The target is a YprB ribonuclease H-like domain-containing protein from Candidatus Woesearchaeota. The site lies toward the C-terminal end of the sequence shown, where helices and loops mix charged and hydrophobic side chains.

Target sequence, possibly one domain of the protein: MLRESFIFLPKVQQTTERNIWAQASDWNAFLDKPKIKGFSPRRKEQADGVVKQAREATLQDDARKLARLFPRNAHWRLYDQFKGNAAFLDIETSYPGTVTLVGIFDGKETKSFIHGYNLDRHTLSEELAKYQMVVTFNGASFDIPVLKHYFQLPFDMPHVDLKNVCTRVGLTGGLKSIEKQLGIARSESIKHVRGEDAAELWRCWKATGDKDFLDMLITYNEEDCVNLPRIASYAIPSLWESLRTPHP

Starting 65-residue minibinder: MARRRRSEIEDRFIKAFAQLLYLRNQGRGRDELDERMELLGDYVSEMSPETRARFREALEIVIRR

Predicted starting complex, target first:
């Protein structure tokens, strides 16, 4: 899907990309053709230059270069290339806008960054520097803006918001609704915890000092992170297939 | 972070609180939820004075939700 994408080319939208696919299946086929129907000689020359930049960045595993080339709403096309070095990220907040917990799943284990203990700009920045991609659910509208503002962190790597991907393939609703539609189970102790409950759990932890409230919050956050690869493994291929299928 | 030593009555509160979350998210009726909140209140009243003050604050958080 990455090496078959042309959406990053100047003035190329989905209709033009589909026209390219009728003539060239991938970047190498595009570069091998001297002419593309619908492209002037000058436009083709410009496009070849940009395709070569994307091919070089891909060969060098330069995820940040590809994030600059691709439209933000197309970063999901980078997932298969970079999923082996991605942060599956979810945050929790509490009134009055405190970031209480940042959870990261790296594909093997989860890490929890907890307000008042190990959550600060330096620690989070060092952790995020380990990854070439960030994957979230609804994070374009919430997690990423919150982290950028609260910690003044750059997010210049590719970002995949699975809520946006799921919506485009007909999977609507919140994270728990989509998990149910896909047959993804949660642990018994937190099976029905909701986002509103997460802020409640944090406040109960602070009020009582009883770590079981914090442990419930951490477990909830960890499951939100760990389930993201499972959602991505269905939704991203489905979206790609929908783009390759003819439509009006 | 140091974990507080937990009494049996605090354990009952935690278990009843977890059950309340479960029932609330299942969409159970207000009367049933009110019964569970009363149970939490009963457990708080059985706590030592120091523990009671902290868990009363938690109970108020739950009730106002």

Every structure and binding verdict here comes from computation, not from experiment. The starting design has no reliable predicted placement on the target. Each step alters the working design, meaning the best so far.

## Step 1: Arg3 and Ala58

Hypothetically, would changing binder Arg3 to His and Ala58 to Leu make binding worse or better? Worse, by prediction, so both replacements are dropped. Position 3 lies in a loop and position 58 in helix 3. Neither design docks convincingly, so contacts cannot explain the difference.

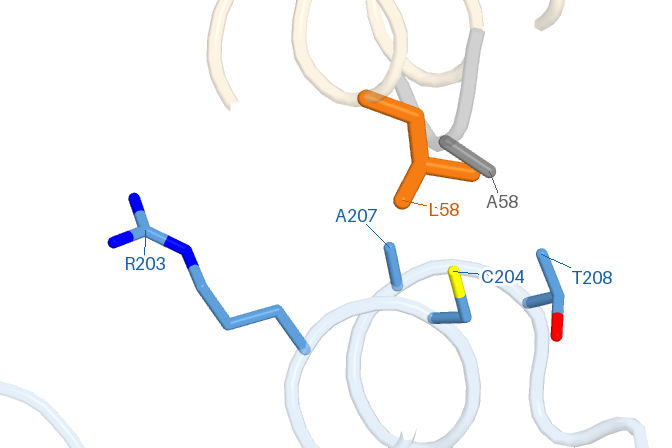
Ala58 to Leu near target Cys204 and Ala207, with the old side chain gray, the new one orange and target residues blue. These views use one predicted model apiece and draw its polar contacts as dashes; the text counts only contacts that most of the models share.

## Step 2: Tyr22 and Phe55

True or false: Tyr22 to Glu with Phe55 to Tyr would outperform the working design? True, it is predicted to bind better, and both are kept. The binder now has a defined placement, with Glu22 in helix 1 against target His192. In helix 3, Tyr55 meets target Thr208 and hydrogen-bonds to Asp210. Its added hydroxyl may anchor the helix, though either replacement could be responsible.

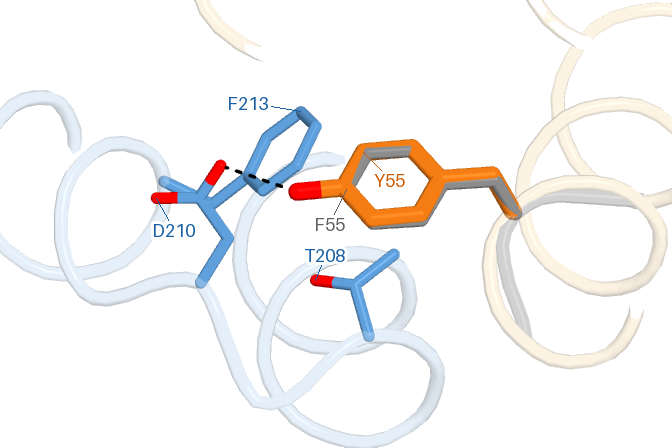
Phe55 to Tyr beside target Thr208, Asp210 and Phe213.

## Step 3: Ile14 and Tyr55

How would you describe the impact of Ile14 to Arg and Tyr55 to Thr? Strongly negative, the prediction says, and neither is retained. Ile14 in helix 1 rests against target Asp210, Asp212 and Phe213, whereas the variant has no dependable placement. Arginine may suit the acids but disturb the hydrophobic packing, and threonine is probably too short to reproduce Tyr55's hydrogen bond.

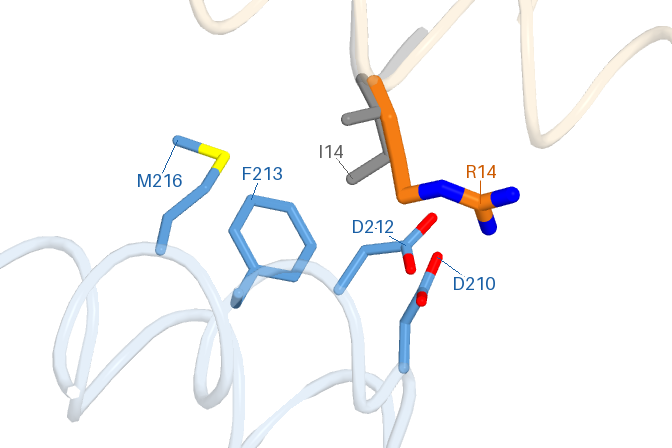
Ile14 to Arg, overlaid on the earlier pose, near target Asp210, Asp212 and Phe213.

## Step 4: Ile14 and Leu21

Plainly, do Ile14 to Thr and Leu21 to Lys help or harm? They harm predicted binding badly and are discarded. Leu21 in helix 1 touches target Asp197, so lysine might seem a natural partner, yet docking becomes uncertain. Making two hydrophobic contacts polar may cost more than a charge pair could repay.

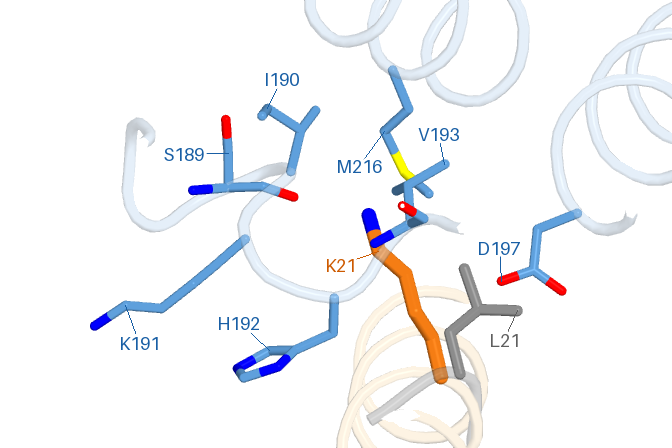
Leu21 to Lys, overlaid on the earlier pose, near target Val193, Asp197 and Met216.

## Step 5: Phe13 and Leu21

So if I change Phe13 to Val and Leu21 to Tyr, does binding go down? Yes, it is predicted to drop sharply, and the working design stands. Phe13 in helix 1 lies against target Phe213, but the variant cannot be placed reliably. Valine gives up that aromatic pairing, and tyrosine may be too bulky where leucine fits.

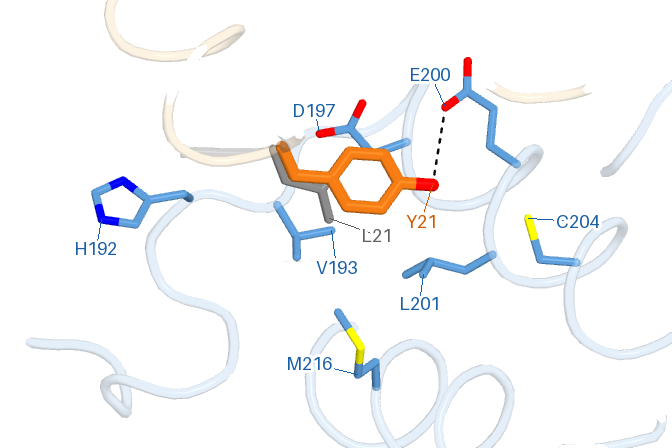
Leu21 to Tyr near target Val193, Asp197 and Glu200.

## Step 6: Arg24 and Asn25

Would Arg24 to His and Asn25 to Pro make this binder worse or better? Far worse, as modelled, so neither stays. Arg24 forms a salt bridge with target Glu200, and Asn25 touches target His192 and Arg194. The variant loses its clear placement, perhaps because histidine is shorter and mostly neutral while proline distorts helix 1.

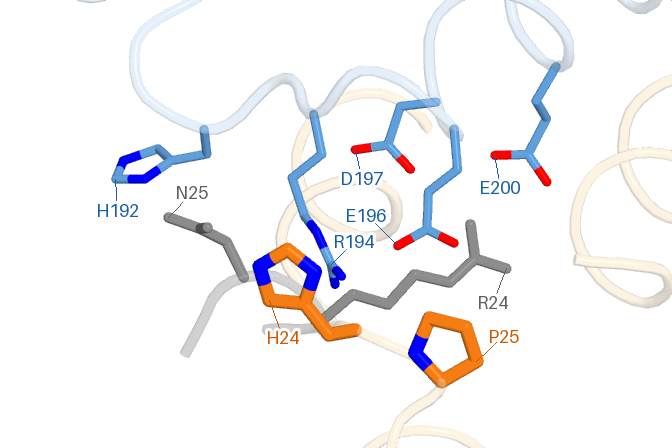
Arg24 to His and Asn25 to Pro, overlaid on the earlier pose, near target His192, Arg194 and Glu200.

## Step 7: Glu10 and Glu22

True or false: Glu10 to Arg with Glu22 to Met would beat the working design? True, by a wide predicted margin, and both carry forward. Position 10 in helix 1 only grazes target Asp210 before and after, and position 22 stays against target His192. Trading two acids for a base and a hydrophobic side chain plausibly suits this acidic site.

Elsewhere, binder Arg24 gains a salt bridge to target Asp197, and Asn25 a hydrogen bond to the His192 backbone. Binder Phe17 exchanges target Glu200 and Met216 for Cys204, while binder Arg54 loses its hydrogen bond to target Thr208's backbone.

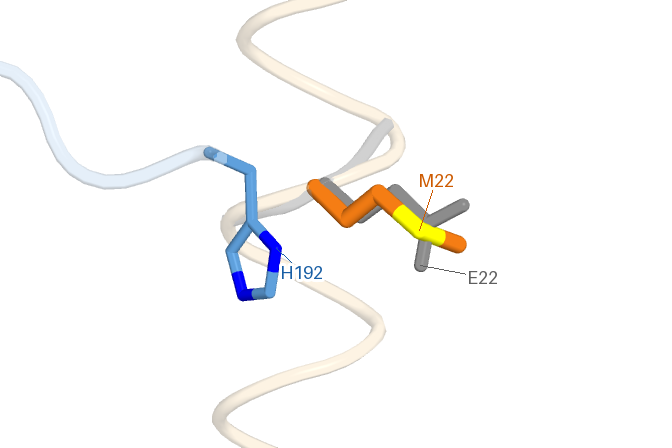
Glu22 to Met beside target His192.

## Step 8: Arg6 and Phe17

What impact do Arg6 to Lys and Phe17 to Tyr have on binding? Positive, by prediction, and both join the working design. Loop residue Arg6 has no lasting contact, whereas Lys6 forms salt bridges with target Asp210 and Asp212. In helix 1, Tyr17 keeps target Phe213, leaves Cys204, meets Leu201 and hydrogen-bonds to Glu200. Both offer partners to target acids, so either may contribute.

Binder Arg54 regains its backbone bond, and Val62 reaches target Glu200. Binder Arg24 and Asn25 lose their bonds to target Asp197, and Asn25's bond to His192 moves from backbone to side chain.

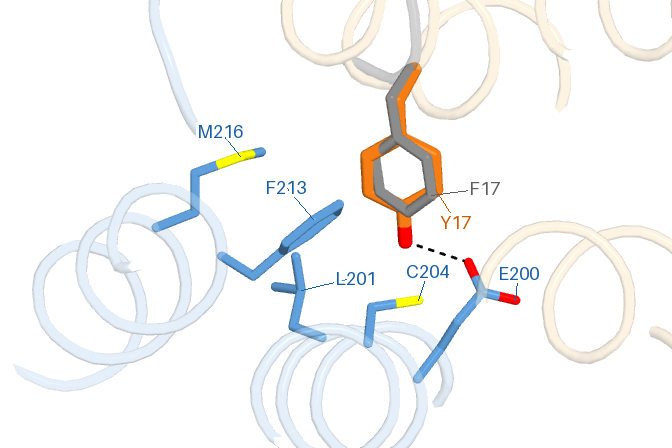
Phe17 to Tyr among target Glu200, Leu201 and Phe213.

## Step 9: Leu21 and Glu57

Put simply, do Leu21 to Ser and Glu57 to Arg help or harm? They greatly harm modelled binding and are set aside. Leu21 contacts target Asp197, and Glu57 in helix 3 contacts target Ala207, but the variant finds no convincing position. Serine probably leaves a gap, although arginine may share the blame.

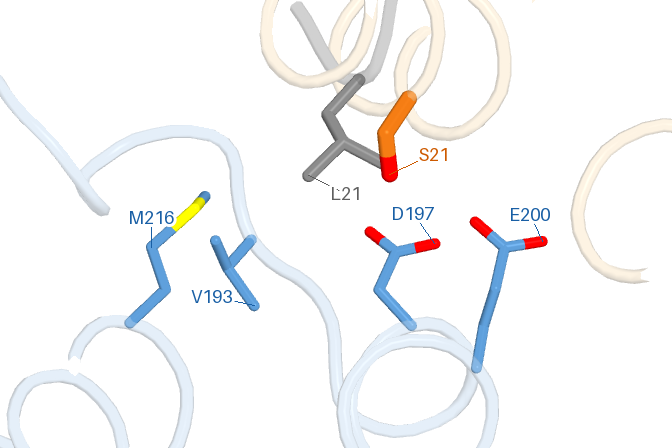
Leu21 to Ser, overlaid on the earlier pose, near target Val193 and Asp197.

## Step 10: Arg10 and Ile61

If I introduce Arg10 to His and Ile61 to Ala, does binding fall? Yes, steeply in the prediction, so neither is adopted. Ile61 in helix 3 leans on target Arg203, and Arg10 skims target Asp210. The variant's placement is uncertain, possibly because alanine removes packing surface and histidine removes most of a positive charge.

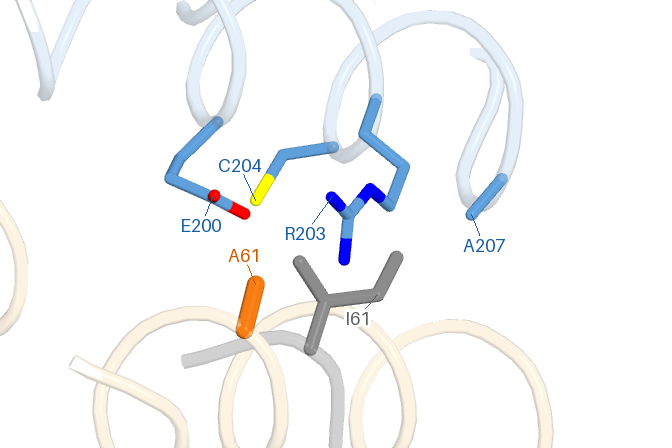
Ile61 to Ala near target Arg203 and Cys204.

## Step 11: Glu46 and Val62

Hypothetically, would Glu46 to Gln and Val62 to Ile make binding worse or better? Neither, as computed, and the working design is unchanged. Position 46 in helix 2 has no stable target contact either way. Ile62 in helix 3 keeps valine's contact with target Glu200 and adds Cys204, without evident benefit.

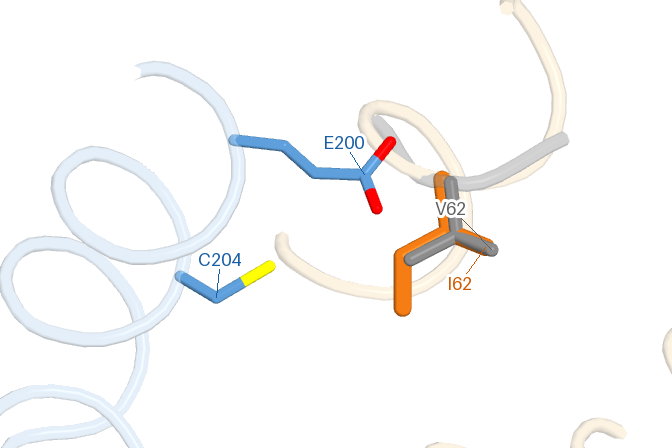
Val62 to Ile beside target Glu200 and Cys204.

## Step 12: Asp11 and Ile14

True or false: Asp11 to Asn with Ile14 to Met would outperform the working design? False, the two are predicted to roughly tie, so neither is kept. Asn11 in helix 1 removes a negative charge near target Asp212, and Met14 preserves contact with Asp212 and Phe213. Binder Arg10 gains a salt bridge to target Asp210, but binder Phe13 parts from Phe213, so the effects may cancel.

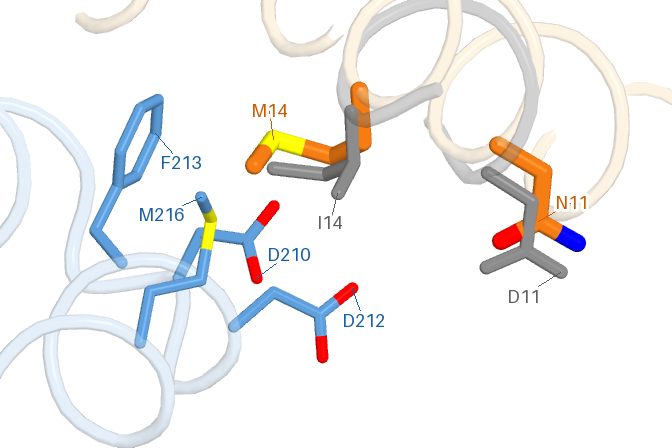
Ile14 to Met and Asp11 to Asn near target Asp210, Asp212 and Phe213.

## Step 13: Glu57 and Val62

How would you describe the effect of Glu57 to Asn and Val62 to Ile? Negligible, by prediction, and neither carries forward. Asn57 loosens the contact with target Ala207, while Ile62 again adds Cys204. Glutamate therefore seems dispensable at position 57.

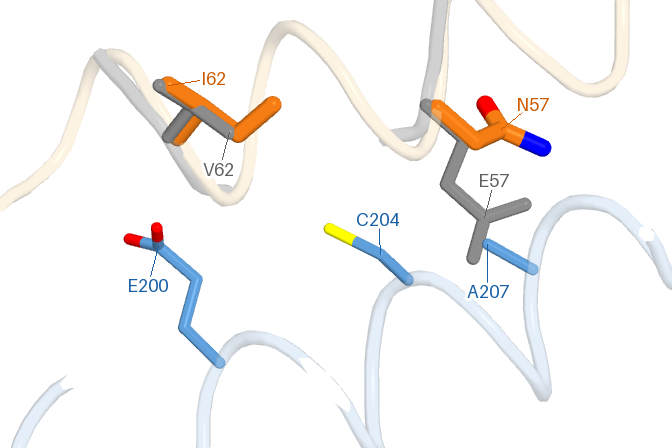
Val62 to Ile and Glu57 to Asn near target Glu200, Cys204 and Ala207.

## Step 14: Ile14 and Tyr17

In plain terms, do Ile14 to Leu and Tyr17 to His help or harm? They harm predicted binding severely and are rejected. Leu14 retains target Asp212 and Phe213. His17 still hydrogen-bonds to target Glu200 but loses Leu201 and Phe213, suggesting that the larger ring's packing matters too. Binder Val62 also loses Glu200, and binder Asn25 now holds His192 only by its backbone.

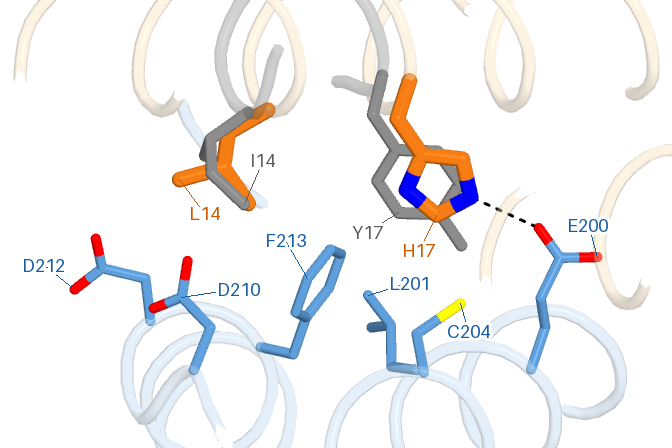
Tyr17 to His and Ile14 to Leu near target Glu200, Leu201, Asp212 and Phe213.

## Step 15: Asp11 and Ile61

So if I change Asp11 to Glu and Ile61 to Met, does binding go down? No, it is expected to hold about steady, and the working design remains. Glu11 no longer sits close to the like charge of target Asp212, and Met61 maintains contact with target Arg203. Methionine apparently supplies enough nonpolar bulk.

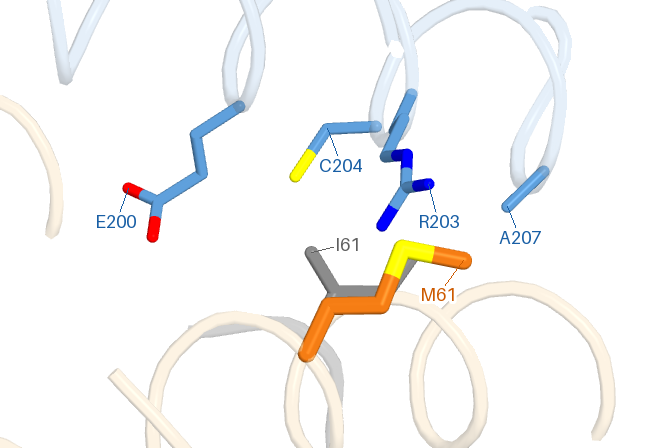
Ile61 to Met near target Arg203 and Cys204.

## Step 16: Phe13 and Val62

Would Phe13 to Leu and Val62 to Thr make binding worse or better? Far worse, as predicted, so both are dropped. Phe13 touches target Phe213 and Val62 touches target Glu200, whereas the variant has no trustworthy placement. Losing the aromatic ring, making position 62 polar, or both could be the cause.

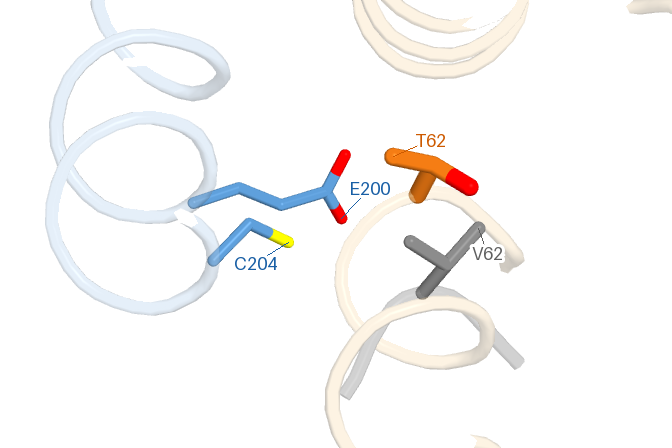
Val62 to Thr, overlaid on the earlier pose, near target Glu200 and Cys204.

## What the predictions favor

The best design comes from step 8 and is predicted to bind far better than the start, with a confidently modelled interface. It carries Arg6 to Lys, Glu10 to Arg, Phe17 to Tyr, Tyr22 to Met and Phe55 to Tyr.

Final sequence: MARRRKSEIRDRFIKAYAQLLMLRNQGRGRDELDERMELLGDYVSEMSPETRARYREALEIVIRR

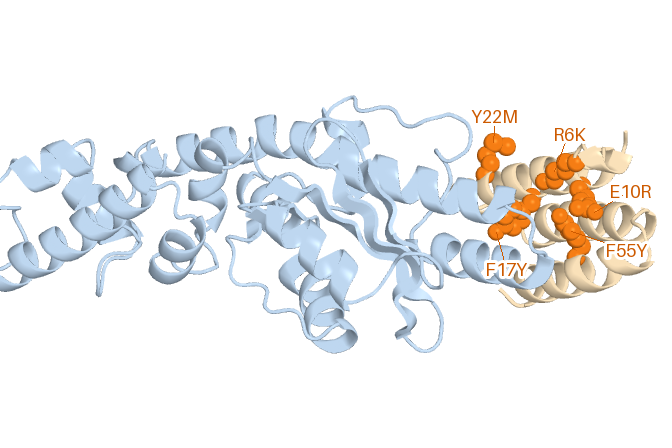
The final complex, with the target pale blue, the binder pale orange and side chains differing from the start as orange spheres.

Helices 1 and 3 carry most of the interface. Because replacements come in pairs, individual preferences remain inferences. The predictions favor a hydrophobic group around target Phe213: aromatic Phe13, isoleucine or methionine at 14, and Tyr17, which also hydrogen-bonds to target Glu200. They also favor binder Leu21, Met22 and Asn25 along helix 1, Tyr55 bonded to target Asp210, and nonpolar bulk at 61 and 62.

Positive side chains suit the target's acids: binder Lys6 pairs with Asp210 and Asp212, Arg24 with Glu200, and the untested Arg65 with Glu196, Asp197 and Glu200. Binder Arg10 may add to that attraction, while positions 11, 46 and 57 tolerate modest polar changes.

The predictions argue against replacing Leu21 with lysine, tyrosine or serine, shrinking the side chains at 13, 17, 55 or 61, making 14 or 62 polar, and putting proline into helix 1.